# Fitting an antibody to the helices of HPr

An arginine stands out on the helical face of the phosphocarrier protein HPr, a long, charged side chain near a patch of valine, leucine, methionine and serine. This surface is our target, and the binder is an antibody Fv.

Target sequence: MVEKVLTVNLPQGLAARPAAEFVKRASSFSSQIRIGKNGHFVDAKSVLGVMSMAIARGESVTLQAEGSDAERAVETLAELLSRDTFE

Starting binder: VH: QVQLVQSGAEVKKPGSSVKVSCKASGYTFTSSVISWVRQAPGQGLEYLGIIFPFNGNTNYNEKFKGRVTITADKSTSTAYMELSSLRSEDTAVYYCARQNEVDDYGYFGMDVWGQGTMVTVSS VL: DVVMTQSPLSLPVTLGQPASISCRSSQSLQDPYVFMQLYWFQQRPGQSPRRLIYKISNRASGVPDRFSGSGSGTDFTLKISRVEAEDVGVYYCMQSNFLTSTFGQGTKLEIK

All structures and outcomes here are computed predictions, plausible but untested by experiment. Numbering is sequential along each chain and follows no antibody scheme. Each candidate is built on the current lead, initially the starting binder, and replaces it only by ranking higher.

## The heavy-chain loops and the rim around target Arg17

The first candidate pairs heavy-chain Phe54Ile and Asp104Glu. The phenylalanine covers target Leu48, Gly49 and Ser52, while the aspartate grazes target Ala20. Once both are introduced, the antibody becomes a weaker binder in the prediction. No reliable pose emerges, so lost aromatic packing is only a possible cause.

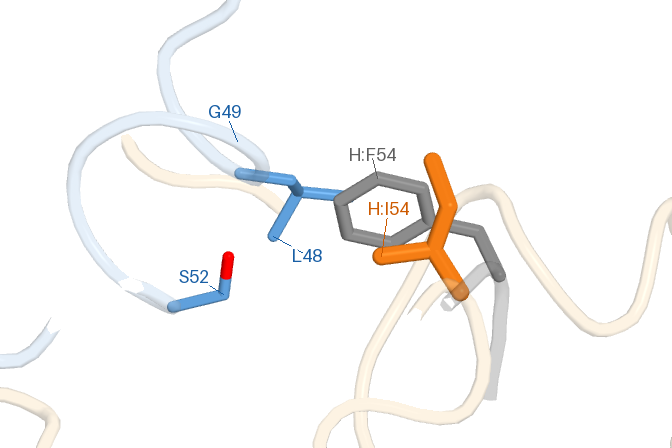
Heavy-chain Phe54Ile, with the old side chain gray, the new one orange, and target Leu48, Gly49 and Ser52 blue. The close-ups each come from a single predicted structure, whose polar contacts are dashed; only those that persist from model to model count as bonds in the text.

Next, heavy-chain Asp104Thr alters that same glancing contact, and light-chain Val34Thr changes a residue resting on target Gln12. In this variant, predicted binding is about as strong as in the current lead. Both threonines roughly preserve the old contacts, which probably explains the tie.

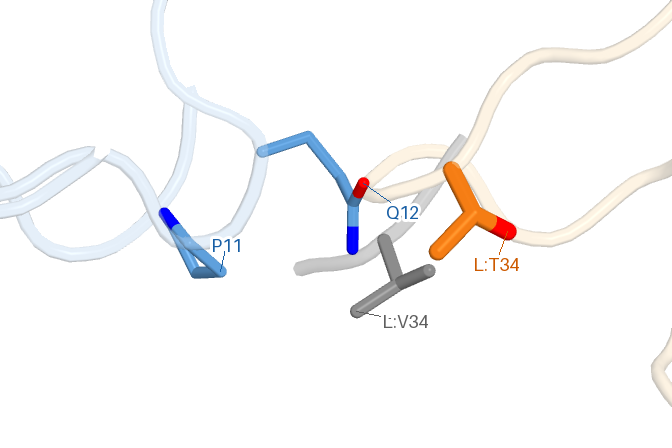
Light-chain Val34Thr beside target Pro11 and Gln12.

Light-chain Phe35Tyr and Phe98Gly replace rings lying against target Arg17 and Met51, respectively. Here's the takeaway: predicted binding improves, and both mutations carry forward. Tyr35 stays on the arginine, while Gly98 nearly releases the methionine. Light-chain Leu99 now reaches target Met51, and light-chain Asn97 hydrogen-bonds to target Gln12 and Ala16. Removing a ring may let this loop settle.

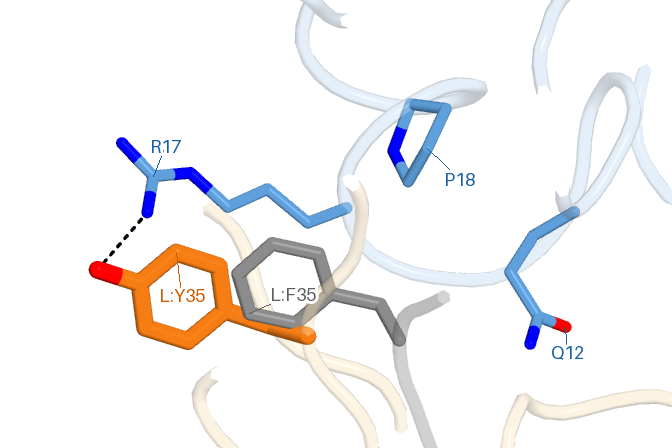
Light-chain Phe35Tyr near target Gln12, Arg17 and Pro18.

Heavy-chain Phe54Tyr adds a hydroxyl to the ring over target Leu48, Gly49 and Ser52, while light-chain Tyr35Val shrinks a neighbour of target Arg17. The pair appears detrimental to modelled binding. Valine still meets the arginine, but the new tyrosine only skims target Gly49, suggesting that its hydroxyl fits poorly.

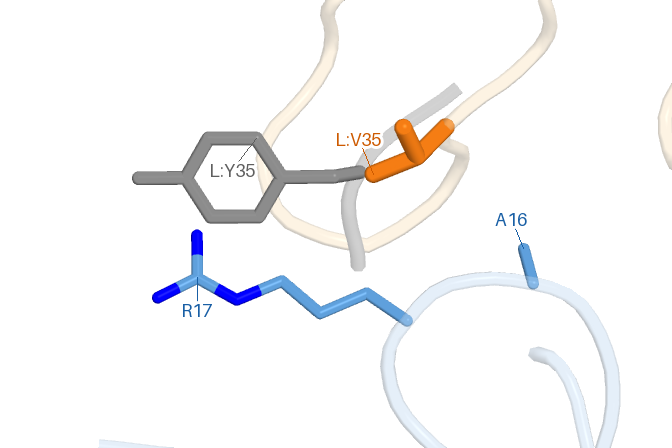
Light-chain Tyr35Val with target Ala16 and Arg17.

Heavy-chain Asn57Gly removes a hydrogen bond to the backbone of target Ser52, and light-chain Gly98Phe restores the ring where glycine brushes target Met51. With both introduced, the antibody is predicted to bind far more weakly. Its pose is uncertain, but the lost bond and renewed crowding could both contribute.

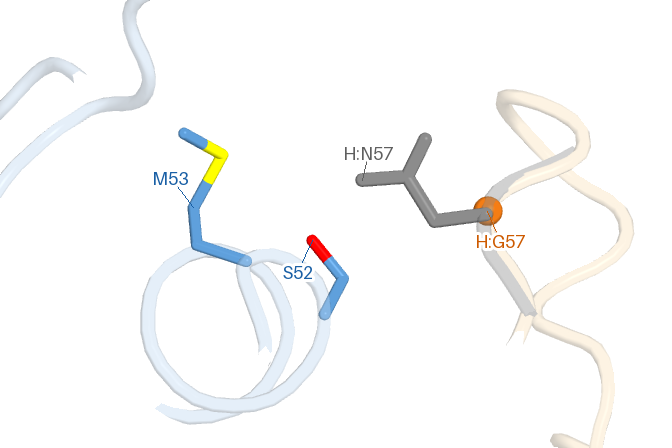
Heavy-chain Asn57Gly laid onto the earlier pose, by target Ser52 and Met53.

## The backbone at target Ala16

Light-chain Tyr35Asp and Asn97Asp bring in negative charge. The tyrosine leans on target Arg17, and the asparagine hydrogen-bonds to target Gln12 and Ala16. In this variant, computed binding is stronger, making it the current lead. Asp35 forms a salt bridge with target Arg17 and bonds through its backbone to target Gln12. Asp97 keeps the backbone bond to target Ala16 and nestles against Ala15. Charge pairing and closer packing may both help.

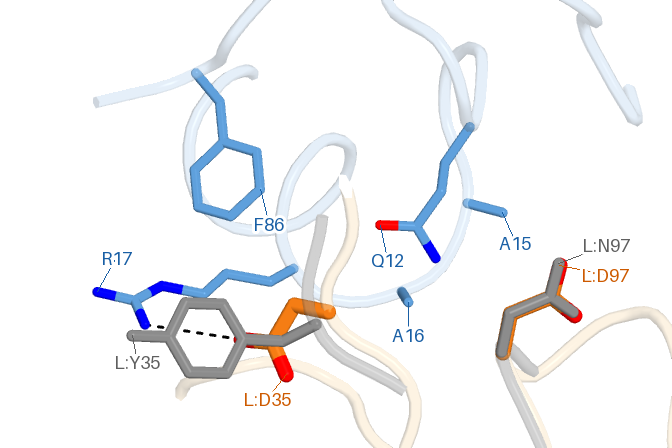
Light-chain Tyr35Asp and Asn97Asp among target Gln12, Ala15, Ala16, Arg17 and Phe86.

Light-chain Asp97Glu lengthens the residue at target Ala15 and Ala16, while heavy-chain Asn59Glu changes one scarcely touching target Ala54. The takeaway: predicted binding deteriorates sharply. There is no dependable pose, though glutamate may be too long for the spot beside target Ala15.

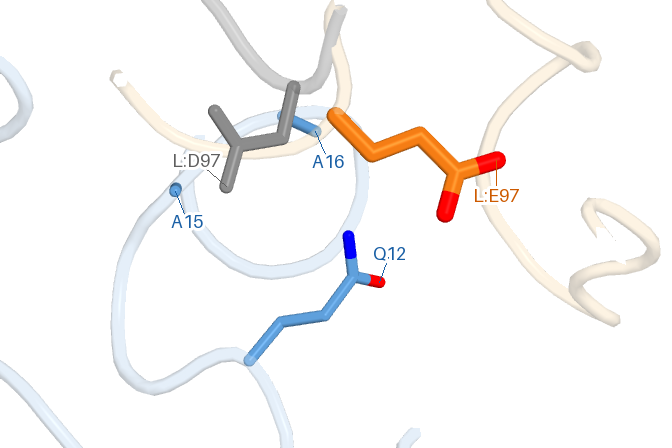
Light-chain Asp97Glu laid onto the earlier pose, with target Gln12, Ala15 and Ala16.

Light-chain Asp97Val replaces the same aspartate, alongside heavy-chain Tyr105Ile, where the ring skims target Ala16, Arg17 and Ala20. The combination appears highly detrimental to predicted binding. The pose shifts, Val97 lacks the bond to target Ala16, and light-chain Asp35 loses its bond to target Gln12 and its packing on Arg17. New contacts, including light-chain Tyr33 bonding to target Phe86, apparently cannot compensate.

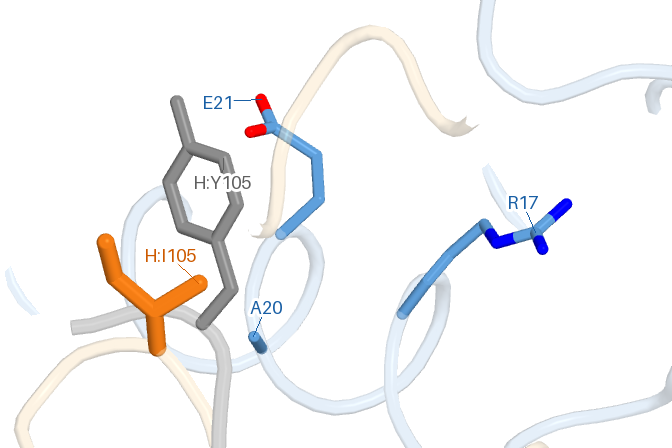
Heavy-chain Tyr105Ile near target Arg17, Ala20 and Glu21.

## Target Ser52 and the edges of the site

Heavy-chain Asn57Leu replaces an amide hydrogen-bonded to the backbone and side chain of target Ser52. It comes with heavy-chain Tyr107Lys, at a ring grazing target Arg17. Once these are introduced, the antibody is expected to be a much weaker binder. Leucine touches the serine but cannot hydrogen-bond through its side chain, and lysine finds no steady partner. Packing alone seems a poor substitute for the amide.

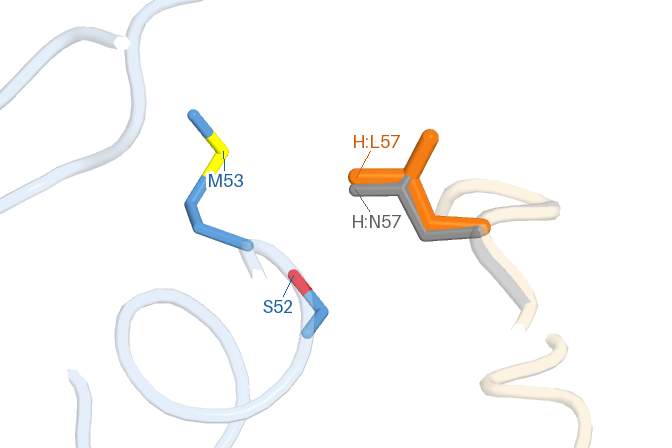
Heavy-chain Asn57Leu beside target Ser52 and Met53.

Another candidate combines heavy-chain Asn57Gln and Glu101Val with light-chain Asp97Phe. The asparagine holds target Ser52, the glutamate has no stable contact, and the aspartate meets target Ala15 and Ala16. In this variant, modelled binding is far weaker than in the current lead. No trustworthy pose results, but larger residues may disrupt both hydrogen-bonding sites.

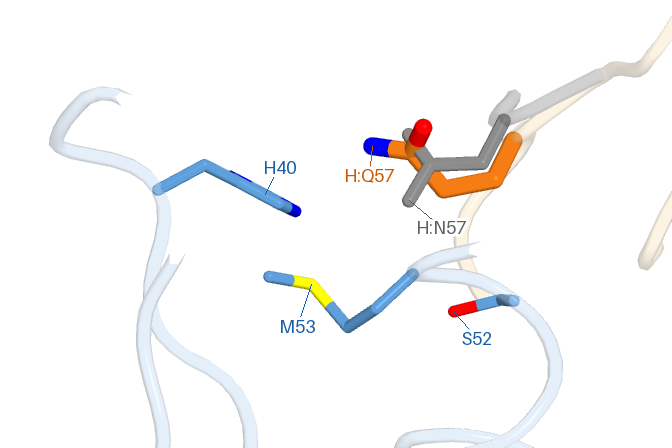
Heavy-chain Asn57Gln with target His40, Ser52 and Met53.

Heavy-chain Asn55Val replaces another hydrogen-bond partner of target Ser52, and light-chain Pro32Lys changes a residue brushing target Thr85, Phe86 and Glu87. Here the takeaway is that predicted binding deteriorates. Lysine engages that tail more closely, but the serine bond disappears and heavy-chain Phe54 loses its packing. The asparagine may help seat the neighbouring ring.

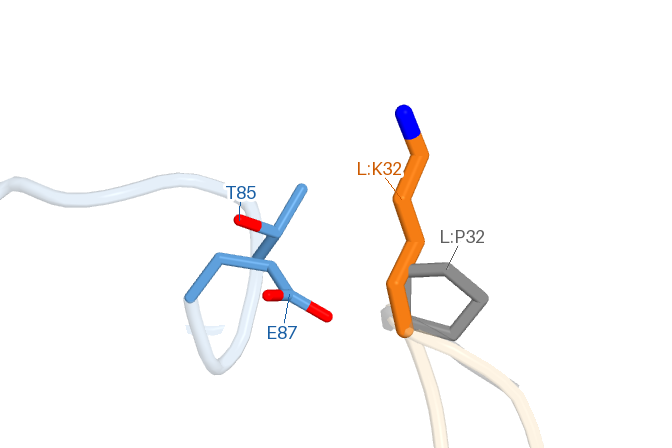
Light-chain Pro32Lys near target Thr85 and Glu87.

Heavy-chain Val33Ala, Phe54Thr and Tyr107Leu all reduce bulk. The valine grazes target Leu48, the phenylalanine covers target Leu48, Gly49 and Ser52, and the tyrosine skims target Arg17. Together they appear very detrimental to computed binding. Leu107 reaches target Ala16, but Ala33 and Thr54 make no lasting contact, probably leaving the hydrophobic patch less covered.

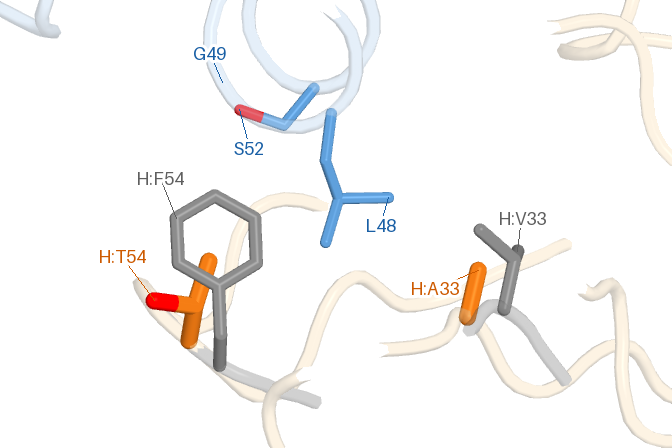
Heavy-chain Phe54Thr and Val33Ala by target Leu48, Gly49 and Ser52.

Light-chain Pro32Leu and Tyr33Leu replace the proline near the target's tail and a ring resting on target Pro11, Asp84 and Thr85. With both introduced, predicted binding is neither clearly tighter nor weaker. The leucines find target Gln12 and Pro18, respectively, perhaps offsetting the backbone bond and packing that light-chain Asp35 loses.

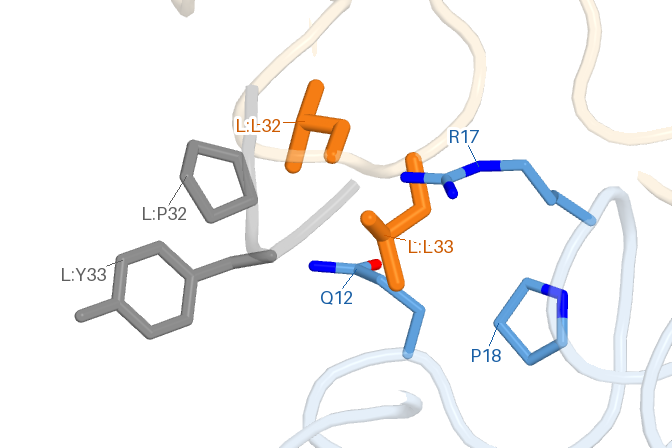
Light-chain Tyr33Leu and Pro32Leu near target Gln12, Arg17 and Pro18, with the old binder laid onto the new pose.

## Across the two target helices

Heavy-chain Val33Ile enlarges a residue just reaching target Leu48, while light-chain Asp35Tyr replaces the salt-bridge partner of target Arg17. In this variant, predicted binding is stronger, and both mutations carry forward. Ile33 now sits against the leucine, and Tyr35 retains the arginine packing and the backbone bond to target Gln12. Heavy-chain Tyr107 and Phe108 gain contact with target Val47 and Ala16, respectively. Broader packing seems to outweigh the lost charge pair.

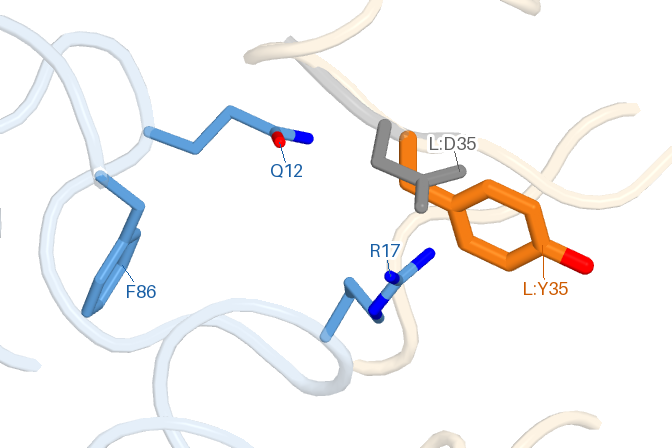
Light-chain Asp35Tyr with target Gln12, Arg17 and Phe86.

Heavy-chain Asp104Glu and Phe108Trp come with light-chain Tyr35Phe. The old residues, in order, graze target Ala20, rest on target Ala16, and engage target Gln12 and Arg17. The takeaway: modelled binding improves, and this becomes the current lead. Glu104 stays peripheral, Trp108 covers target Ala16, and Phe35 adds target Phe86 to its contacts. Heavy-chain Asn59 also settles against target Ala54. Extra nonpolar burial is a plausible reason, though no single mutation can claim the credit.

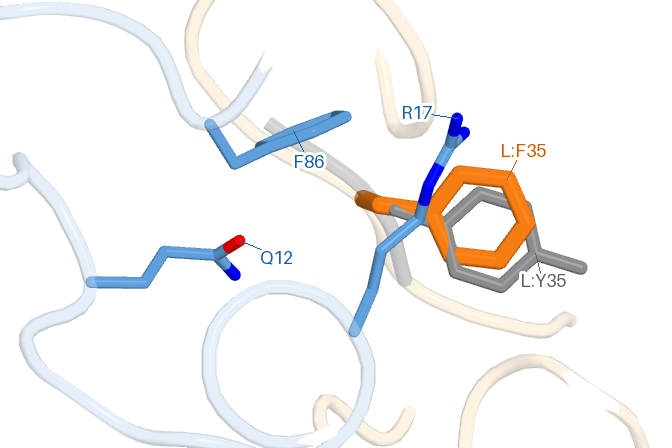
Light-chain Tyr35Phe among target Gln12, Arg17 and Phe86.

Heavy-chain Phe52Arg replaces a ring on target Leu48, Met51 and Ser52, while light-chain Leu99Tyr changes a residue tucked against target Ala15, Met51 and Ala54. The pair appears severely detrimental to predicted binding. The pose is unresolved, but added charge and bulk may both be unwelcome around the methionine.

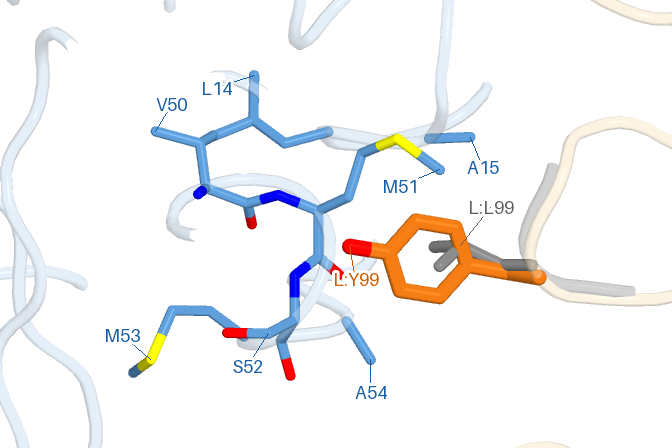
Light-chain Leu99Tyr laid onto the earlier pose, near target Ala15, Met51 and Ala54.

## What HPr asks of a binder

The best design overall is predicted to bind far better than the start. It carries heavy-chain Val33Ile, Asp104Glu and Phe108Trp, plus light-chain Asn97Asp and Phe98Gly, with light-chain position 35 back at phenylalanine.

Its sequence: VH: QVQLVQSGAEVKKPGSSVKVSCKASGYTFTSSIISWVRQAPGQGLEYLGIIFPFNGNTNYNEKFKGRVTITADKSTSTAYMELSSLRSEDTAVYYCARQNEVDEYGYWGMDVWGQGTMVTVSS VL: DVVMTQSPLSLPVTLGQPASISCRSSQSLQDPYVFMQLYWFQQRPGQSPRRLIYKISNRASGVPDRFSGSGSGTDFTLKISRVEAEDVGVYYCMQSDGLTSTFGQGTKLEIK

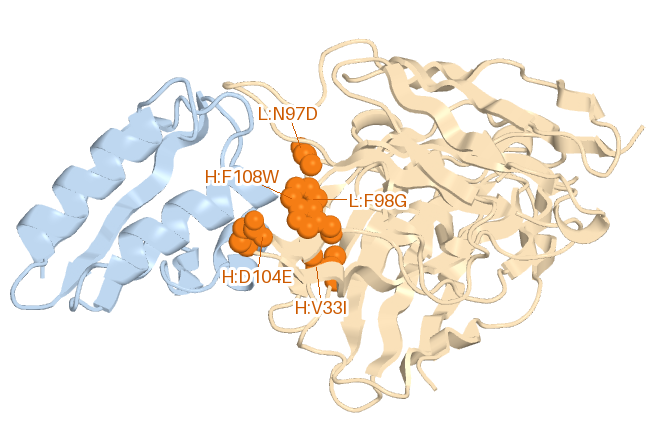
The final complex, with the target pale blue, the binder pale orange, and side chains that differ from the start as orange spheres.

Because mutations always come in groups here, preferences at single positions remain inferences. The predictions favor hydrophobic cover over target Leu48 and Met51, supplied by heavy-chain Ile33, Phe52, Phe54 and Tyr107 and light-chain Leu99. They also favor short polar residues at the hydrogen-bonding sites: heavy-chain Asn55 and Asn57 at target Ser52, and light-chain Asp97, beside a small Gly98, at target Ala16.

Aromatic rings at heavy-chain 105 and 108 and light-chain 35 suit target Ala16 and Arg17, where a salt bridge looks optional. Heavy-chain 104 and light-chain 32 to 34 seem more tolerant. The predictions argue against replacing the serine-facing asparagines or heavy-chain Phe54, putting longer or branched side chains at light-chain 97, and crowding target Met51 with charge or bulk.